# A nanobody against an HTH LuxR-type protein

The starting design is a 122-residue nanobody that sits against helices and loops of an HTH LuxR-type domain-containing protein from Actinomycetes. All structures and binding effects described here are computed predictions, not measurements.

Target sequence: MYPDAETAPDPTIWRTRFLNLLDRIPVPTAISTTDGVITGANPPLAALWDVTPGRLTGRNLLDLFTPTDGGQLVKVDAALRGGRRSRYPVRVRWEAAGRSYEGELTVEPVSDPEGASPPLLATLRVDEERPPADGTRAPMVVLGPQEERILELVAAGRTTSVIARAVGLSDDGVNYHLVRLARRLSVPNRTALVARAYVLGLLSPAVWPPAALPGRRRP

Starting design: EVQVVESGGGLVQPGGSLRLSCAASGFTIYLRVTIIGWYRQAPGNQHERVAIISDIGSTYYPDSVKGRFTISRDNAKNTGYLQMNSLKSEDTAVYYCATEIGVRYSSGSDYWGQGTQVTVSS

Folding the sequences together gives this model.
Amino acid sequence: MYPDAETAPDPTIWRTRFLNLLDRIPVPTAISTTDGVITGANPPLAALWDVTPGRLTGRNLLDLFTPTDGGQLVKVDAALRGGRRSRYPVRVRWEAAGRSYEGELTVEPVSDPEGASPPLLATLRVDEERPPADGTRAPMVVLGPQEERILELVAAGRTTSVIARAVGLSDDGVNYHLVRLARRLSVPNRTALVARAYVLGLLSPAVWPPAALPGRRRP
Amino acid sequence: EVQVVESGGGLVQPGGSLRLSCAASGFTIYLRVTIIGWYRQAPGNQHERVAIISDIGSTYYPDSVKGRFTISRDNAKNTGYLQMNSLKSEDTAVYYCATEIGVRYSSGSDYWGQGTQVTVSS
């Protein structure tokens, strides 16, 4: 009496069955490495960018999705390193076809007996309350009120000491925020910071003195 | 969990040099140290920021150390360095490393080391 050939599974057969199941799941889904590199994605996820799933392989989840709070990822990472196997929801934003979207990316480690670095199952719930896709989008960079005020004053050509007095910080505090802003906008200096802030719609091009745009929609 | 560890402090004569190191660990490779900063506190004083560097290379130094201190970083090792030259007695303090850890376009969380003593004896 031989076991059925299907009861002595070839790993290739189970890989194929898994990929077929993944393709049929209606929820936007990816499998990734622990560090977020996509190894498999389904059609609903790829459809967010109007591409095939193969175009997502090798991309990082954090290049496609921007967490609203990067500190939450440190907590999730610590939990994963501690061997926790729960689901970890992360609030995210992404952009597609000129529109910004928000949702919840839930990551769950796929258990492995040796799993120091388990693969992640990631599923996305797109917020359905009010679609920003009707010609509006949330900005990819979100600034707090103090950072907005600093940016306005920098764009007005104010010195660090003038800015510091206006916002209730030391000169060092202002410079710390400027380094953080330059990093977030991927620019090397104040001149580029101001220019990029206008390009990204963080400052209104229609007014003087410079004023921040209050999270308004874009056509 | 996330750990930030300073090293390289010690006793040095005026005019001497020290190199401080700051290593961050305990997080996944898709998170990064976005900002490394060095701070110091002498007894009875508040913290003073003495250098910061971003992951794209932007730096800042206050006038009290400009030209004498140089901050650098090795992004692959999540490690920062503070080269302190021409040390003066007023540089005596506990030196703390602070790191912001996060992702490129989002805010991150700040993590501080325990501090390392630097003493410049005249």

Residues are numbered sequentially along each chain, not by an antibody scheme. The binder's CDR1 loop reaches from target Asp35 and Asp77 to target Arg180 and Arg183. CDR2 lies along the target's surface from Asp172 to Ser186, while CDR3 meets both those arginines and the target's stretch from Pro67 to Val74. Each mutant is built on and compared with the best design so far, initially the starting design.

## Around the binding loops

Binder Ile52 rests against target Tyr176 and Val179, while binder Tyr60 hydrogen-bonds to target Asp172 and touches target Asn175. Does binding go down after I52M/Y60H?

Prediction: Yes, it goes down, and the edits are dropped. The mutant has no reliable modelled pose. Flexible methionine may fit less snugly, or the shorter histidine may miss target Asp172, but the two effects cannot be separated.

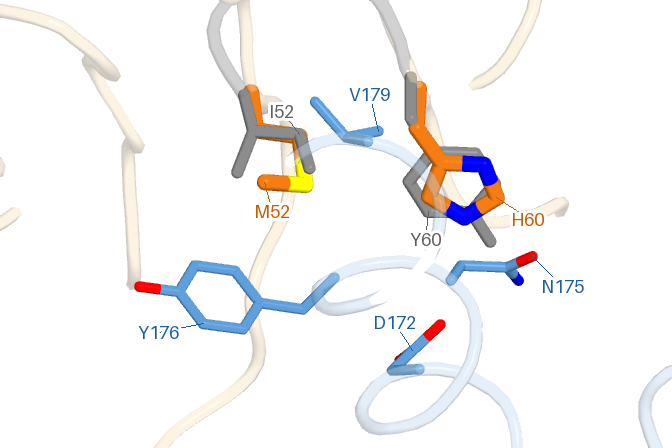
I52M/Y60H beside target Asp172, Asn175, Tyr176 and Val179, with old side chains gray, new ones orange and target residues blue. Each close-up shows one of several predicted models, with close polar atoms joined by dashes; a bond that most other predictions lack is treated as absent in the text.

Binder Thr28 touches target Asp77 and hydrogen-bonds to it through its own backbone. If the binder carried T28S, would binding get stronger?

Prediction: No, it would stay about the same, so the starting design remains. Ser28 keeps the backbone bond and adds another hydrogen bond to target Asp77, and binder Tyr105 meets target Met140. Serine and threonine both offer a small hydroxyl side chain, which may make them interchangeable here.

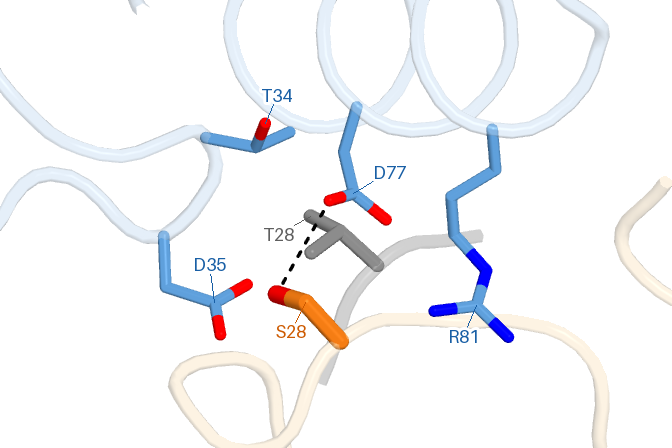
T28S with target Thr34, Asp35, Asp77 and Arg81.

Binder Ser109 only grazes target Gly71, and binder Thr28 still lies against target Asp77. Does T28S/S109D damage binding?

Prediction: It doesn't; computed binding improves, and both edits carry forward. Ser28 hydrogen-bonds to target Asp77, but Asp109 has no lasting partner. Binder Ile29 and Tyr30 gain contacts with target Thr34, while binder Ser106 and Ser107 lose hydrogen bonds to the target backbone. Since T28S alone is neutral, S109D appears to matter, alone or with Ser28, though its contacts do not explain how.

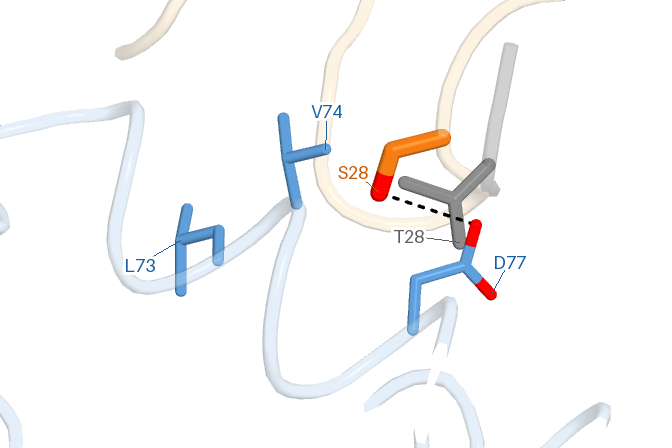
T28S near target Leu73, Val74 and Asp77, with the old binder laid onto the new pose.

Binder Arg104, in CDR3, hydrogen-bonds to the backbone of target Asp63. Does binding fall after R104L?

Prediction: Yes, it falls sharply, and Arg104 stays. No dependable pose emerges. Leucine is shorter, uncharged and unable to donate a side-chain hydrogen bond, and any of these differences could matter.

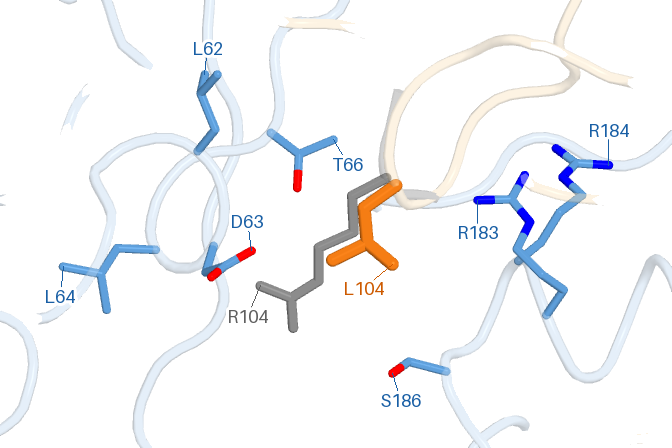
R104L among target Leu62, Asp63, Thr66, Arg183 and Ser186.

## The Arg183 helix and neighbouring loops

Binder Ile56, in CDR2, leans on target Arg183 and Ser186. Would I56S make binding stronger?

Prediction: Yes, it would, and I56S joins the best design so far. Ser56 touches target Ser186 and Val187 and hydrogen-bonds to the latter's backbone. Binder Ser58 gains contact with target Pro188, while binder Asp55 leaves target Arg183. A small polar side chain probably suits this loop's available backbone better than a bulky hydrophobic one.

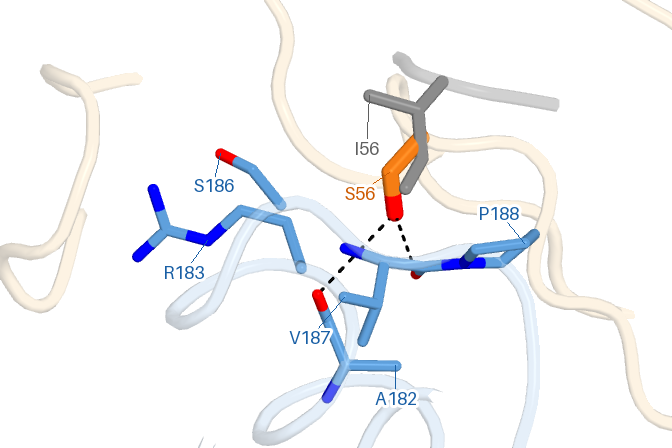
I56S with target Arg183, Ser186, Val187 and Pro188.

Binder Ile52 covers Tyr176 and Val179 on the target helix. Does I52T harm binding?

Prediction: It does; modelled binding suffers badly, and Ile52 is kept. The mutant cannot be placed with confidence. Threonine is branched like isoleucine but smaller and polar, so it probably covers this hydrophobic patch poorly. The earlier methionine mutant, though it also changes Tyr60, is consistent with shape mattering too.

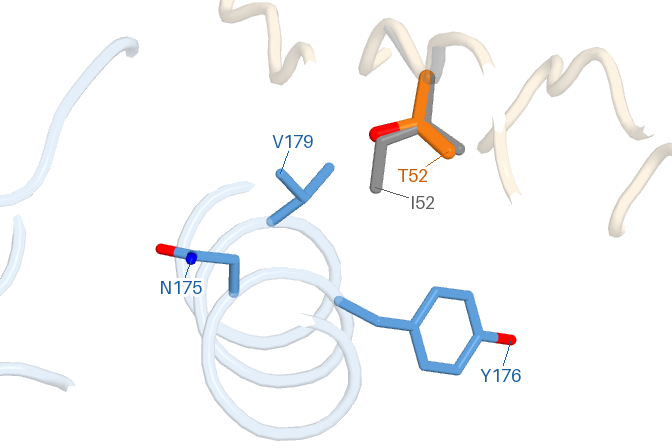
I52T laid onto the earlier design's pose, beside target Asn175, Tyr176 and Val179.

Binder Glu100 forms salt bridges with target Arg180 and Arg183. After E100D, does binding go down?

Prediction: Yes, it goes far down, and Glu100 remains. There is no trustworthy pose to inspect. Aspartate keeps the charge but is one carbon shorter, suggesting that the acid needs glutamate's reach to engage these arginines.

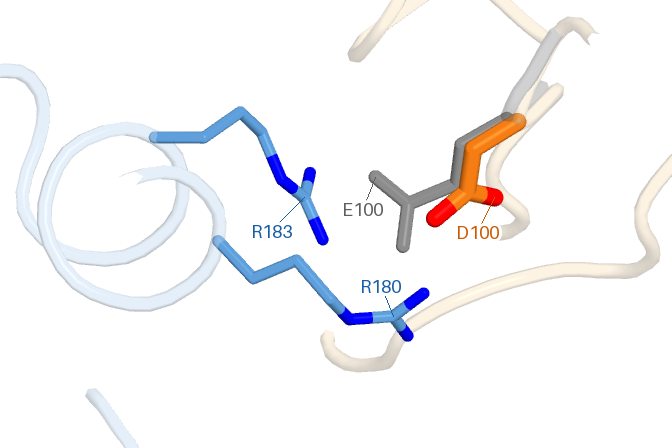
E100D laid onto the earlier design's pose, with target Arg180 and Arg183.

Binder Ser58 touches target Pro188, and their backbones share a hydrogen bond. Binder Tyr105 nestles among target Thr66, Met140, Val141, Arg184 and Leu185, hydrogen-bonding to target Arg196 and, through its backbone, Arg184. If the binder carried S58I/Y105V, would it bind more strongly?

Prediction: No, binding would weaken greatly, and neither edit is kept. The pose becomes uncertain. Valine lacks tyrosine's ring and hydroxyl, and isoleucine may crowd the target loop, so either edit could be responsible.

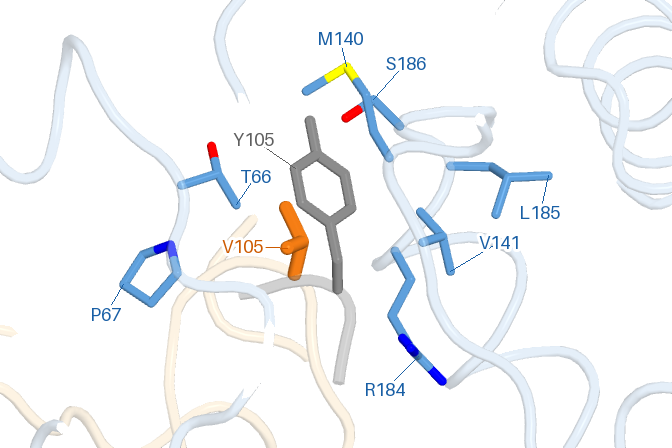
Y105V among target Thr66, Met140, Val141, Arg184 and Leu185.

Binder Ile35 lies against target Arg180 and Arg183. Does I35W damage binding?

Prediction: It does, severely, so Ile35 stays. Modelling finds no convincing placement. Tryptophan's large ring system probably does not fit beside the arginines that also pair with binder Glu100.

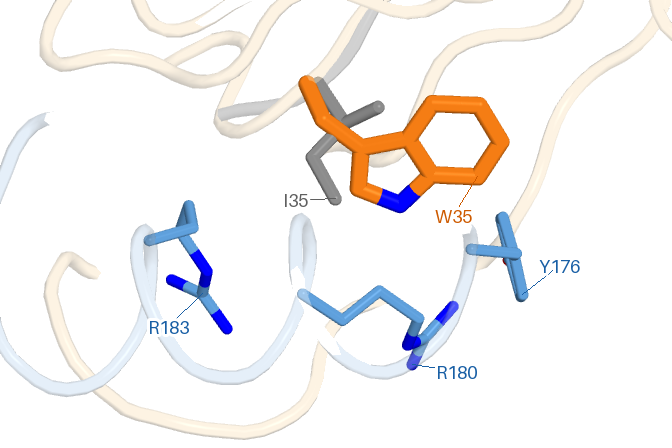
I35W laid onto the earlier design's pose, near target Tyr176, Arg180 and Arg183.

Binder Thr59 just brushes target Val179, and binder Arg104 bonds to the backbone of target Asp63. Does binding drop after T59L/R104S?

Prediction: Yes, it drops, and the pair is set aside. Leu59 remains at the fringe of target Val179. Ser104 lacks the backbone bond and only skims target Leu62, Thr66 and Arg183. Losing arginine is a plausible cause, in line with R104L, but T59L may contribute.

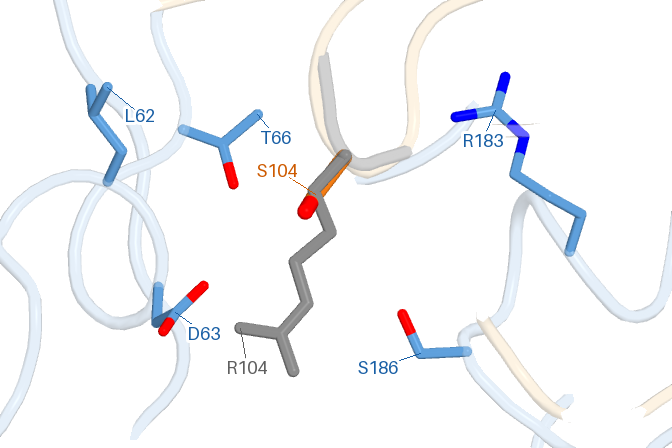
R104S with target Leu62, Asp63, Thr66 and Arg183.

## CDR1 and its partners

Binder Tyr30 hydrogen-bonds to the backbone of target Thr34 and contacts target Asp35, Leu62, Leu73, Val76, Asp77 and Leu80. Would Y30D strengthen binding?

Prediction: No, it would weaken it greatly, and Tyr30 is retained. No reliable pose is found. Aspartate probably leaves this partly hydrophobic surface unfilled while bringing negative charge near target Asp35 and Asp77.

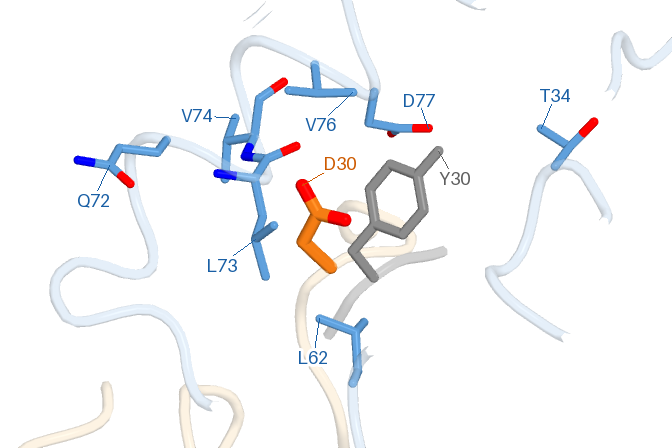
Y30D laid onto the earlier design's pose, among target Thr34, Leu62, Leu73, Val76 and Asp77.

Binder Ser28 rests on target Asp77, while binder Arg104 reaches the backbone of target Asp63. Does S28R/R104N hurt binding?

Prediction: It does; expected binding suffers heavily, and both edits are dropped. Arg28 forms a salt bridge with target Asp77 but sits near the positive target Arg81. Asn104 keeps the backbone bond. Binder Tyr30 loses its bond to target Thr34 and its contact with target Val76, and binder Tyr105 leaves target Thr66. Repulsion at Arg28, loss of Arg104's length or charge, or both may outweigh the salt bridge.

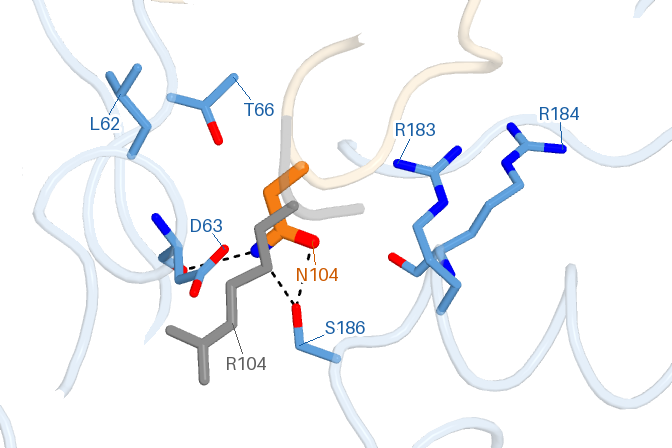
R104N beside target Leu62, Asp63, Thr66 and Ser186.

Binder Ile29 sits against target Thr34 and Asp35. Does binding go down after I29S?

Prediction: No, it goes up instead, and I29S carries forward. Ser29 hardly meets target Asp35, but its neighbours rearrange. Binder Tyr30 and the Ser28 backbone gain hydrogen bonds to target Asp77, and binder Leu31 settles on target Leu73. In exchange, Ser28 loses its packing on Asp77, and Tyr30 gives up its bond to target Thr34 and its contact with target Val76. The smaller residue may let CDR1 seat more favorably.

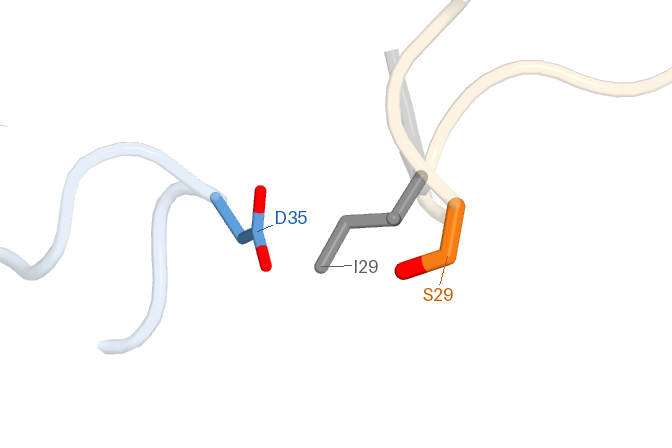
I29S near target Asp35, with the old binder laid onto the new pose.

Binder Phe27 makes only glancing contact with target Asp77 and Arg81. If the binder carried F27I, would binding get stronger?

Prediction: No, it would be far weaker, so Phe27 stays. Ile27 makes the same faint contacts. Elsewhere, binder Arg49 bonds to the backbone of target Asp172, and binder Asp109 approaches the similarly charged target Asp69. These contacts do not readily explain so large a loss; the ring may support CDR1's own shape.

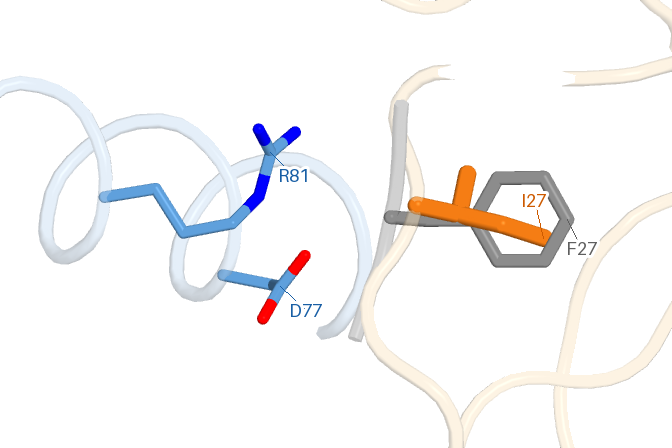
F27I with target Asp77 and Arg81.

At the base of CDR1, binder Ile35 presses against target Arg180 and Arg183. Does I35E damage binding?

Prediction: It does, by a wide margin, and the edit is dropped. The mutant has no settled pose, despite a charge that complements arginine. Together with I35W, this suggests a need for a compact hydrophobic residue against the arginines' hydrocarbon stems.

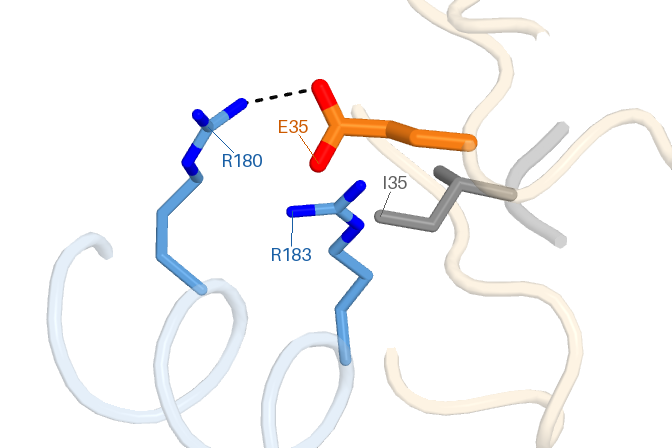
I35E beside target Arg180 and Arg183.

## The interface as a whole

The best design overall carries T28S/I29S/I56S/S109D. It is predicted to bind far better than the starting design, with moderate confidence in the modelled interface.

Final design: EVQVVESGGGLVQPGGSLRLSCAASGFSSYLRVTIIGWYRQAPGNQHERVAIISDSGSTYYPDSVKGRFTISRDNAKNTGYLQMNSLKSEDTAVYYCATEIGVRYSSGDDYWGQGTQVTVSS

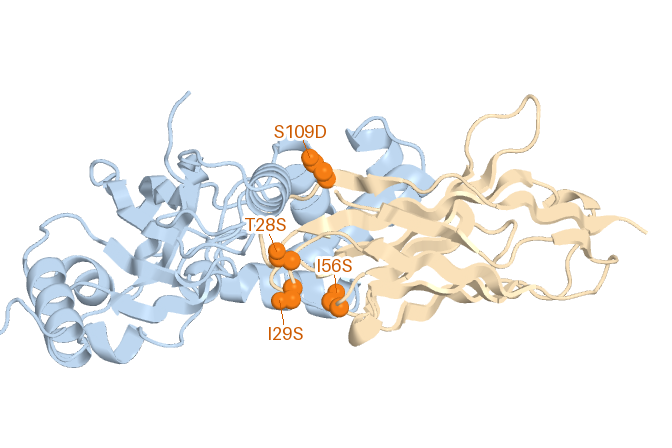
The whole final complex, with the target pale blue, the binder pale orange and side chains that differ from the start as orange spheres.

Along the target's Arg183 helix, the predictions favor medium-sized hydrophobic residues at binder Ile35 and Ile52, and an acid with the reach of Glu100. They favor keeping binder Tyr30 against target Leu62, Leu73 and Asp77, and Phe27 despite its sparse contacts. Binder Arg104 also appears worth keeping, although in the final model it bonds to target Ser186 and lies near the positive target Arg196. Support for binder Ser58, Tyr60 and Tyr105 is less direct, since each is changed only in a paired edit.

Beside the target's loops, the predictions favor small, polar serines at binder positions 29 and 56. They also favor Asp109 in combination with Ser28. They disfavor shrinking the binder's aromatic residues, shortening Glu100, making position 52 small and polar, or putting bulk or negative charge at position 35.